# Fitting a nanobody to a winged helix regulator

A surface that mixes acidic side chains with oily ones poses an awkward problem. Covering the oily groups is favorable, but covering a neighboring carboxylate strips away its water, a cost the binder has to repay. This site, on a two-component transcriptional regulator of the winged helix family from Actinomycetes, has just that mixture.

Target sequence: MRSLCRRTGGGAPVVLRCGDVELDGTRRQASRGGVLLTLTPKEFLVLERLMTTPGTPVSRQELIEHAWDEMADPASNVLDVVVAQLRRKLREPRVIHTVRGTGYVISG

Starting nanobody: QVQLQESGGGSVQPGGSLTLSCAASGYIYFNRRMGWFRQAPGKENEGVAAIRTGFGTTTYADSVKGRFTISRDNAKDTVYLRMNSLKPEDTAIYYCASSTRSSRDISAYEYWGQGTQVTVSS

Predicted starting complex, target first:
């Protein structure tokens, strides 16, 4: 399955897009299919990091460092809890996938 | 492509103050790492200050702590370095840089400005 995720740019604030998921970093807003998502700060930051490299797995360490300001133990399950919450809020079809032994990837 | 443009450099006497600005364009991560680096003549690059724009968390080199303040204005996609109590040893070219990576090492910074000269002399 090919990724439909893309970055967009211009003179106005840039929005990240991956399939029908959109993320506006300036407004701290994310939506799917035009419907705003109610994300916690941690959920937003994890989604943001995934969406900047769509189709490329992001390591657990990198996701933790991005969303938790200090280094946390990569073996901790705090990331897995946040990803589960993100998956529920994003609904179907699934766009965030586990890459065992590595981390997570977003693809549309 | 992200572009960074520094401004605010100049010459001041010891004890003086300057504020540097770094305006970013292109995609701006809500929580990107922005840093100021400096290079004095004959010396290697030195990290001066950094900020995580989403958290507001700051770090400083020991040599500038208490004298320099890094801040951000996310509405303008701009980061500032307010430099107070300037000393001759602060004389350098100051560079703004941006990173999306977790490493704080200078090699992890992907985007760099052209630099702005700060000169502190009597």
């Amino acid at each position: 399955m090919r990724s439909l995720c893309r970055r967009t740019g211009g003179g106005a604030p840039v929005v990240l897009r991956c399939g029908d998921v959109e993320l506006d970093g300036t407004r701290r807003q994310a939506s799917r299919g035009g419907v705003l998502l109610t994300l916690t700060p941690k959920e937003f930051l994890v989604l943001e990091r995934l969406m900047t490299t769509p189709g490329t797995p992001v390591s657990r360490q990198e996701l933790i460092e991005h969303a938790w300001d200090e280094m946390a133990d990569p073996a901790s399950n705090v990331l897995d809890v946040v990803v589960a919450q993100l998956r529920r809020k994003l609904r179907e079809p699934r766009v965030i996938h586990t890459v065992r032994g590595t981390g997570y990837v977003i693809s549309g | 492509q992200v572009q960074l443009q520094e401004s605010g450099g100049g010459s001041v006497q010891p004890g003086g103050s300057l504020t540097l600005s770094c305006a970013a364009s292109g995609y701006i991560y809500f929580n990107r790492r922005m840093g100021w680096f400096r290079q004095a003549p004959g010396k290697e690059n030195e990290g001066v200050a950094a900020i995580r724009t989403g958290f507001g968390t700051t770090t400083y080199a020991d040599s500038v702590k208490g004298r320099f303040t890094i801040s951000r204005d996310n509405a303008k996609d701009t980061v500032y370095l307010r430099m107070n109590s300037l000393k001759p040893e602060d004389t350098a070219i100051y560079y703004c840089a941006s990173s999306t990576r977790s490493s704080r090492d200078i090699s992890a910074y992907e985007y760099w400005g052209q630099g702005t000269q700060v000169t502190v002399s009597s």

Each mutant was built on the best design so far, the baseline, and compared with it. All structures and outcomes came from comparing computer predictions of the interface, and none was measured.

## 1. Y27→E and Y29→E

In the binder's CDR1 loop, Y27 rested on target V14 and L16 and hydrogen-bonded to E48. Binder Y29 lay against target E48 and T52, hydrogen-bonding to the latter. Given glutamate at both positions, the model expected diminished binding.

No reliable pose emerged, but two new negative charges near target E48 plausibly caused repulsion. The starting design remained the baseline.

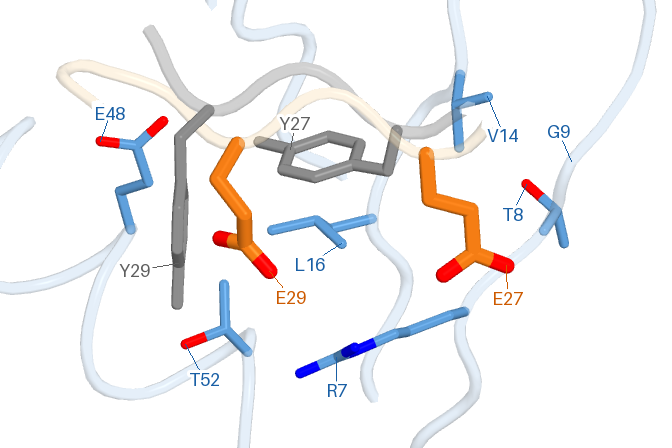
Y27→E and Y29→E overlaid on the baseline pose, with old side chains gray, new ones orange, and target residues including V14, L16, E48 and T52 blue. Here and below, any dashes link polar atoms that lie close in one sampled model; some don't hold up in repeat predictions, and the text doesn't count them.

## 2. Y29→L and N31→D

Next came leucine for Y29, the partner of target T52, and aspartate for N31, which touched target L45 and hydrogen-bonded to the H66 backbone. The pair hurt predicted binding and was dropped.

The mutant's placement was uncertain. Neither new side chain normally donates a hydrogen bond, so both links may have been lost.

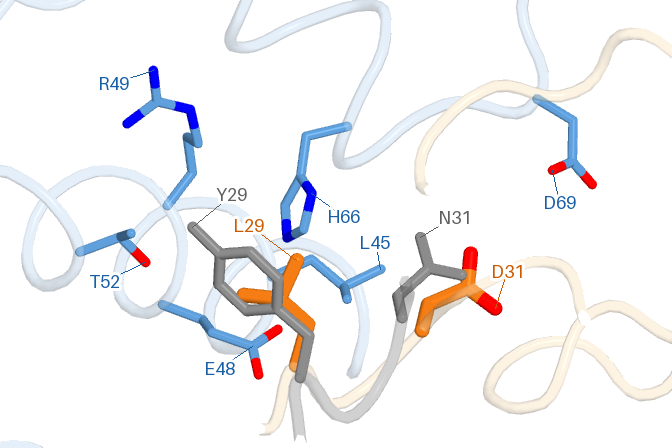
Y29→L and N31→D beside target L45, E48, T52 and H66.

## 3. Y29→N and F55→H

Y29, against target E48 and T52, became asparagine, while F55 in CDR2, against target L45, W68 and D69, became histidine. With both in place, predicted binding stayed about level, and the baseline was kept.

There was no trustworthy pose to explain the tie. Both swaps could have been harmless, or their effects could have canceled.

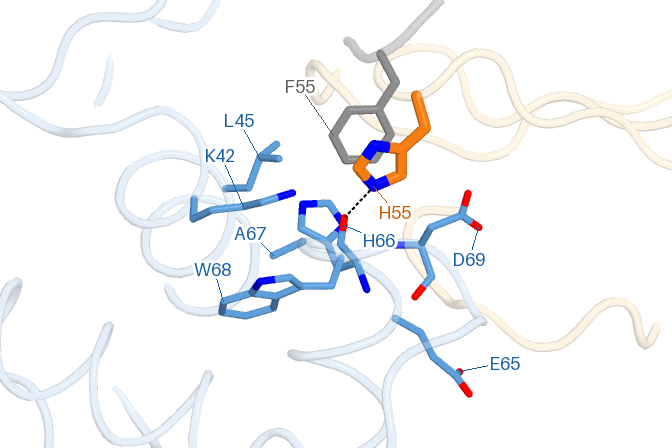
F55→H near target L45, W68 and D69.

## 4. F30→D and F55→Y

Binder F30 leaned on target R28 and F44, its backbone hydrogen-bonding to E48, while binder F55 covered target L45, W68 and D69. Introduced together, aspartate and tyrosine compromised the predicted affinity, and neither was retained.

The geometry was unresolved. Trading a ring for a charge near target F44 and E48 looked costly, though the tyrosine may have contributed.

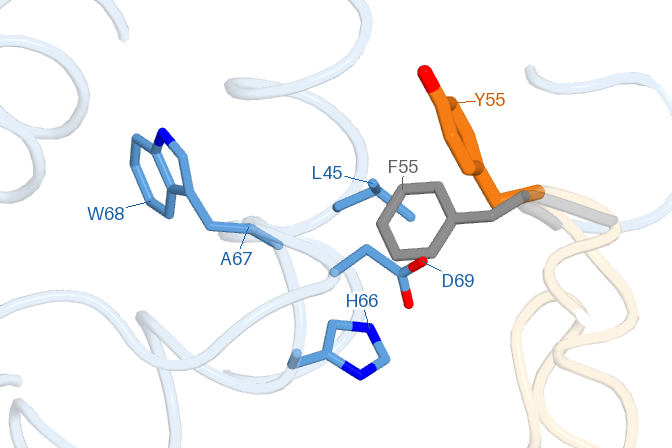
F55→Y overlaid on the baseline pose, with target L45, W68 and D69.

## 5. T100→I

T100, in the binder's CDR3, only grazed target R49 and E62. Given isoleucine there, the model expected improved binding, and this mutant became the baseline.

I100 settled against target R49 and H66, probably because its larger hydrocarbon surface suited the arginine's stalk and the histidine's ring. The pose shifted too: binder Y27 reached target V15, and binder F30 gained target L45 but lost its backbone bond to E48.

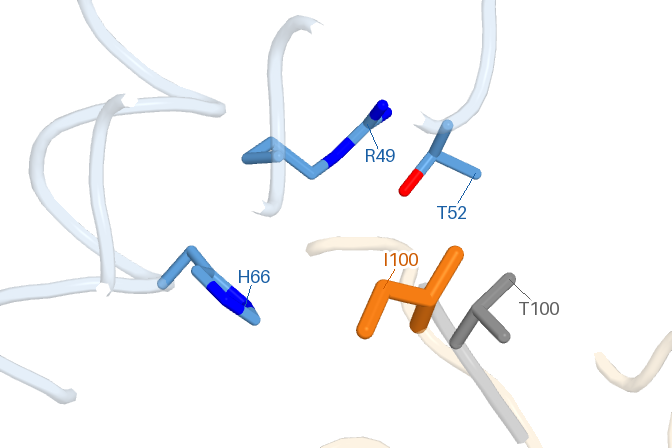
T100→I with target R49, T52 and H66.

## 6. F55→H

Now consider histidine alone in place of F55, which lay on target W68 and D69. It hurt predicted binding, so phenylalanine stayed.

The model could not place this mutant confidently. A smaller, more polar ring may have covered that target loop less well.

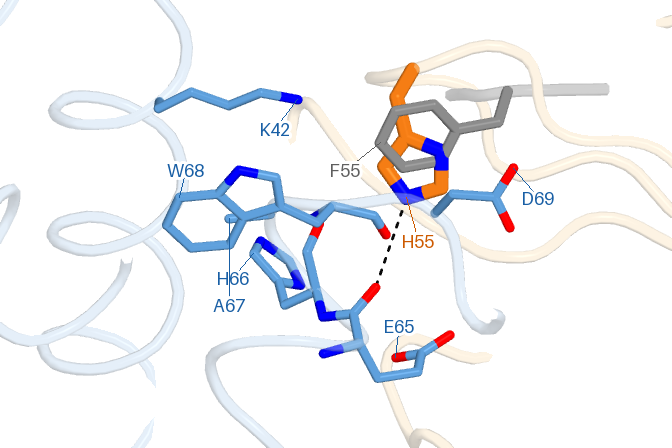
F55→H beside target A67, W68 and D69.

## 7. Y29→N and R52→K

Y29 still met target E48 and T52. Binder R52, in CDR2, formed a salt bridge with target D69 and a hydrogen bond to the E65 backbone. With asparagine and lysine in place, predicted binding rose, and both joined the baseline.

N29 kept the bond to target T52 and K52 the bridge to target D69, while their other contacts lapsed. Binder F30 regained its backbone bond to target E48. Slimmer side chains perhaps let CDR1 seat better, but neither swap could be credited alone.

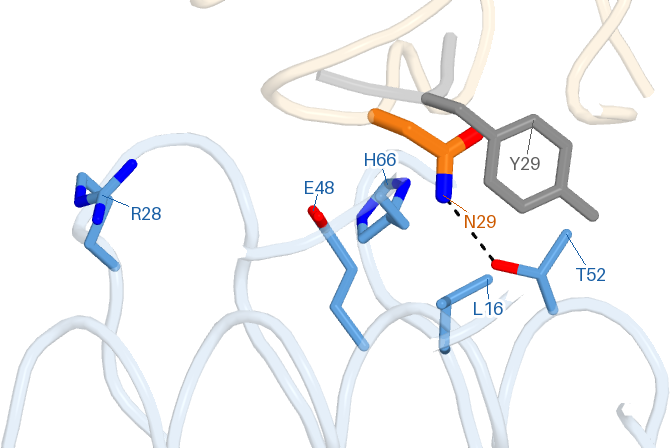
Y29→N near target E48 and T52.

## 8. Y27→N

Y27 now spread across target V14, V15, L16, L23, G25 and E48, hydrogen-bonding to the last. Introduced here, asparagine severely compromised the predicted affinity and was discarded.

No dependable pose remained. A short amide probably could not replace a broad ring on this largely oily patch.

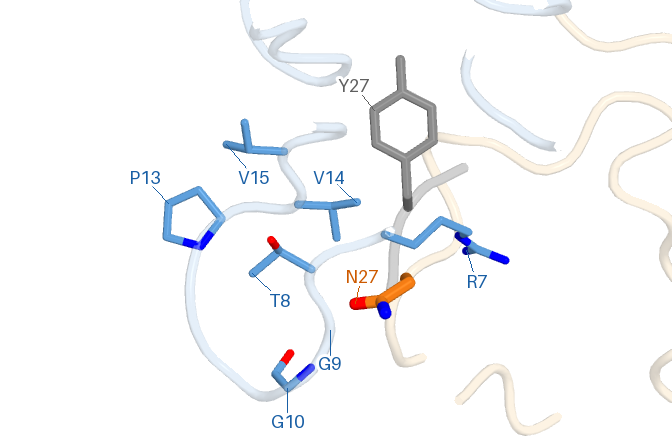
Y27→N with target P13, V14 and V15.

## 9. N29→H and T57→N

Binder N29 hydrogen-bonded to target T52, and binder T57 to target D69. Given histidine and asparagine respectively, the model expected diminished binding, leaving the baseline unchanged.

H29 held on to target T52 and added E48 and H66, but N57 found no stable partner. Binder F30 lost target R28 and its bond to E48. Those losses apparently outweighed the gains, which included binder I100 touching target H66.

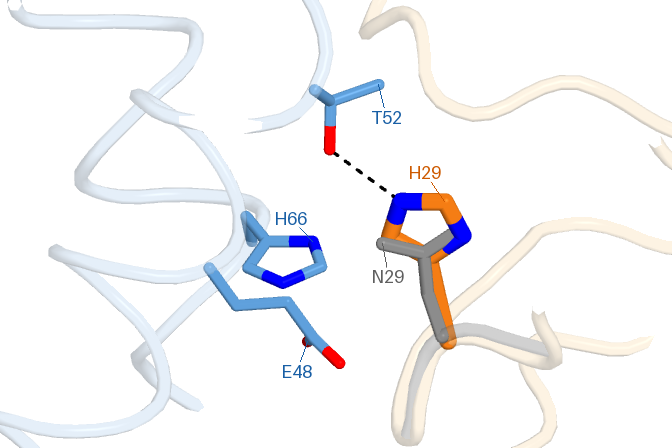
N29→H among target E48, T52 and H66.

## 10. I28→L and S102→M

Take leucine for I28, which just brushed target E48, and methionine for S102, which hydrogen-bonded to target E65 and, through its backbone, E62. The pair helped predicted binding and was carried forward.

In a shifted pose, L28 nestled against target P13, V14 and L16, and M102 against target E65 and H66. Binder F55, I100 and R101 picked up target L45, H66 and E62 respectively. Binder Y27 stopped leaning on target L23 and E48, and binder F30 left target L45. Better nonpolar coverage likely paid for the losses, though each swap's share was unclear.

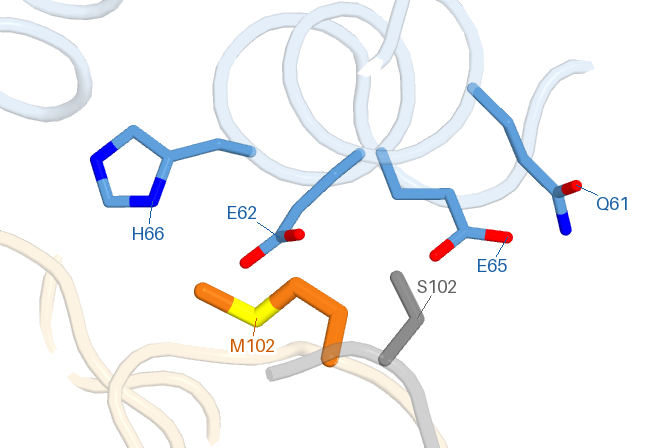
S102→M alongside target E62, E65 and H66.

## 11. I100→E and M102→W

I100 sat against target R49, T52 and H66, and M102 against target E65 and H66. With glutamate and tryptophan in place, predicted binding fell sharply, so the baseline stood.

The model found no convincing arrangement. Burying a carboxylate may have been expensive even beside an arginine, and tryptophan may have been too bulky.

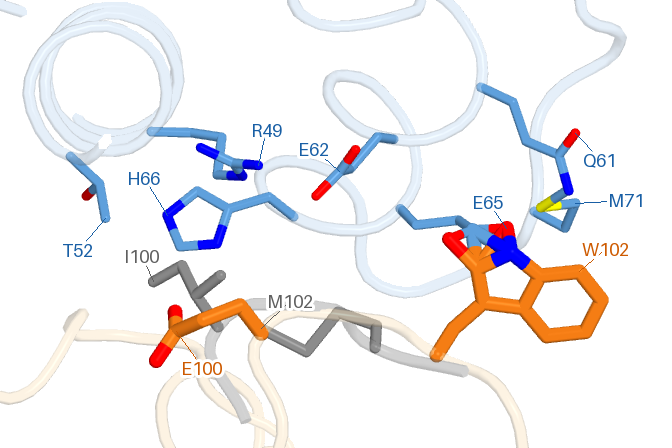
I100→E and M102→W near target R49, T52, E65 and H66.

## 12. R101→Y and M102→K

Binder R101 touched target E62, next to where M102 met target E65 and H66. Introduced into CDR3, tyrosine and lysine gave a far poorer predicted affinity and were set aside.

Lysine near glutamates might have seemed attractive, and without a reliable pose the contacts could not explain the drop. Losing methionine's packing or arginine's placement could each have mattered.

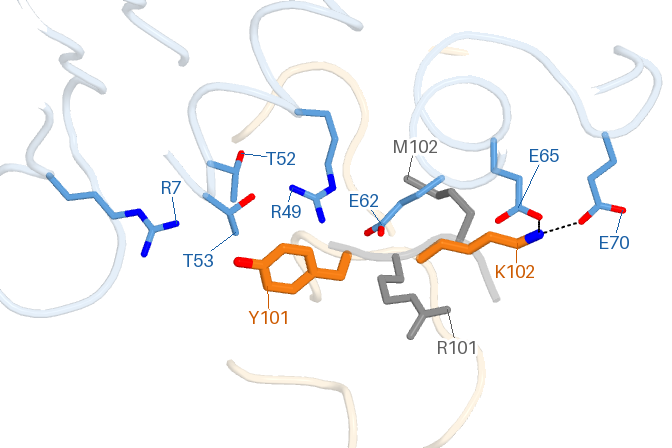
R101→Y and M102→K with target R49, E62 and E65.

## 13. L28→N and T57→I

L28 covered target P13, V14 and L16, while T57 hydrogen-bonded to target D69. Given asparagine and isoleucine, the model expected greatly diminished binding. Neither was kept.

The pose was uncertain, but both swaps looked mismatched: one offered an amide to an oily patch, and the other took a hydroxyl away from a carboxylate.

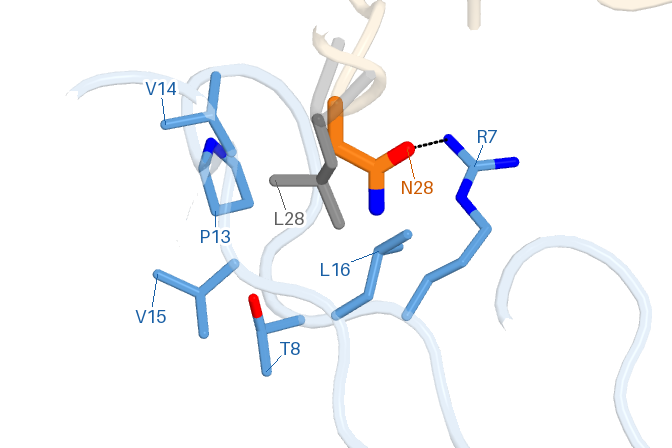
L28→N beside target P13, V14 and L16.

## 14. N29→Y and M102→S

Consider restoring the starting residues at N29, which contacted target E48 and T52, and M102, which contacted target E65 and H66. This badly hurt predicted binding, and the baseline held.

No clear pose formed. The result suggested that at least one of N29 and M102 mattered in its own right, without revealing which.

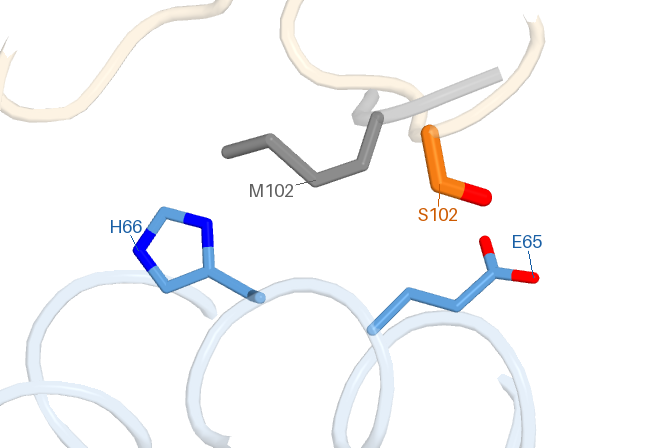
M102→S overlaid on the baseline pose, with target E65 and H66.

## 15. L28→K

This swap changed only L28, the residue on target P13, V14 and L16. With lysine in place, predicted binding fell steeply, so leucine stayed.

K28 still lay along target V14, V15 and L16, but binder I100 lost target R49 and H66. A charge on this oily patch probably carried a penalty and disturbed the fit as far away as CDR3.

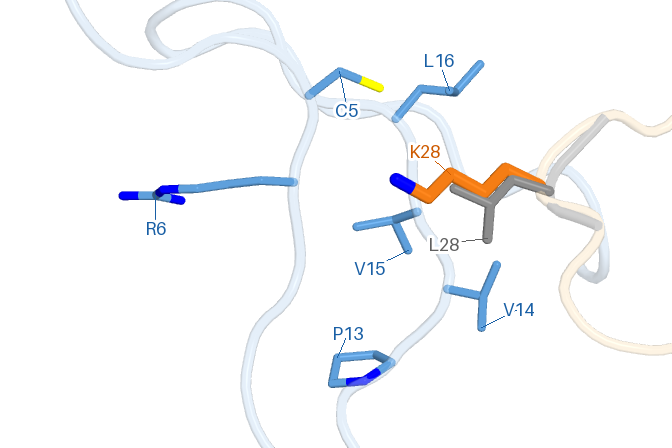
L28→K near target P13, V14, V15 and L16.

## 16. F55→L and T59→R

F55 spanned target L45 and H66 through D69, whereas binder T59 had no lasting contact. Introduced into CDR2, leucine and arginine compromised the predicted affinity and were not adopted.

R59 made a salt bridge with target E70, and binder K52 bonded to the target's E65 backbone. However, L55 reached only target L45 and A67, and binder N29 and I100 lost packing. The new polar links apparently could not repay that lost coverage.

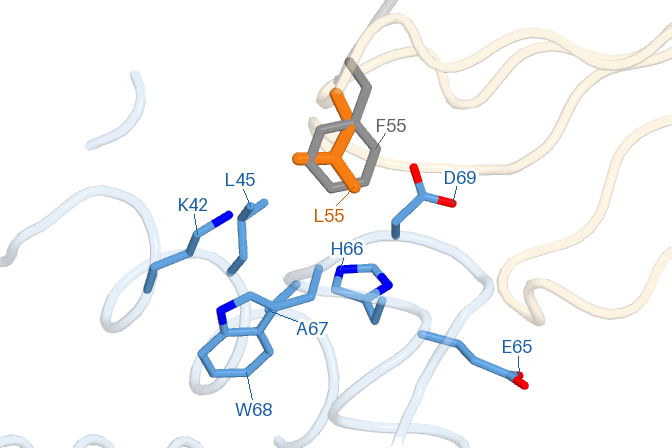
F55→L with target L45, A67, W68 and D69.

## What this target wants

The best design carried I28→L, Y29→N, R52→K, T100→I and S102→M. Its predicted binding was far better than the starting nanobody's, with moderate confidence in the modelled interface.

Final sequence: QVQLQESGGGSVQPGGSLTLSCAASGYLNFNRRMGWFRQAPGKENEGVAAIKTGFGTTTYADSVKGRFTISRDNAKDTVYLRMNSLKPEDTAIYYCASSIRMSRDISAYEYWGQGTQVTVSS

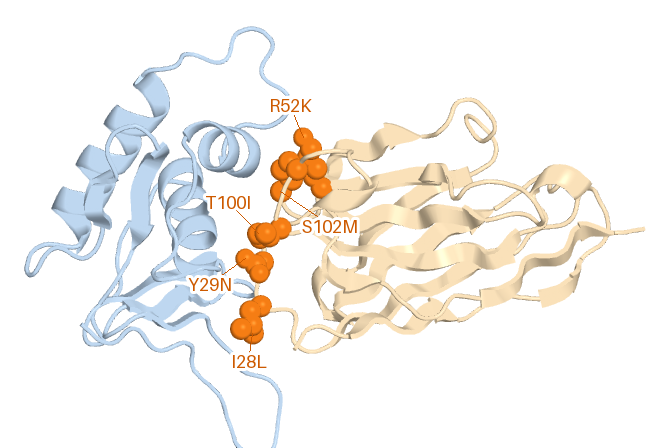
The final complex, with the target pale blue, the binder pale orange and side chains changed from the start as orange spheres.

The predictions favored nonpolar anchors on all three binder loops: L28 on target P13, V14 and L16; an aromatic F30 by target R28 and F44; F55 across target L45 and the W68 loop; and I100 and M102 around target H66. Binder Y27 mattered in an earlier pose, though it was not among the final design's main contacts.

Between these anchors, the favored design used well-placed polar groups. A compact N29 bonded to target T52, N31 to target E48 and H66, and K52 and T57 to target D69, while R101 rested on target E62. Several of these positions changed only in pairs, so their individual preferences were less certain.

The predictions argued against acidic swaps in the contact loops, polar or charged replacements for the anchors, and smaller side chains at binder position 55. They favored keeping the oily contacts covered, even over gaining a salt bridge.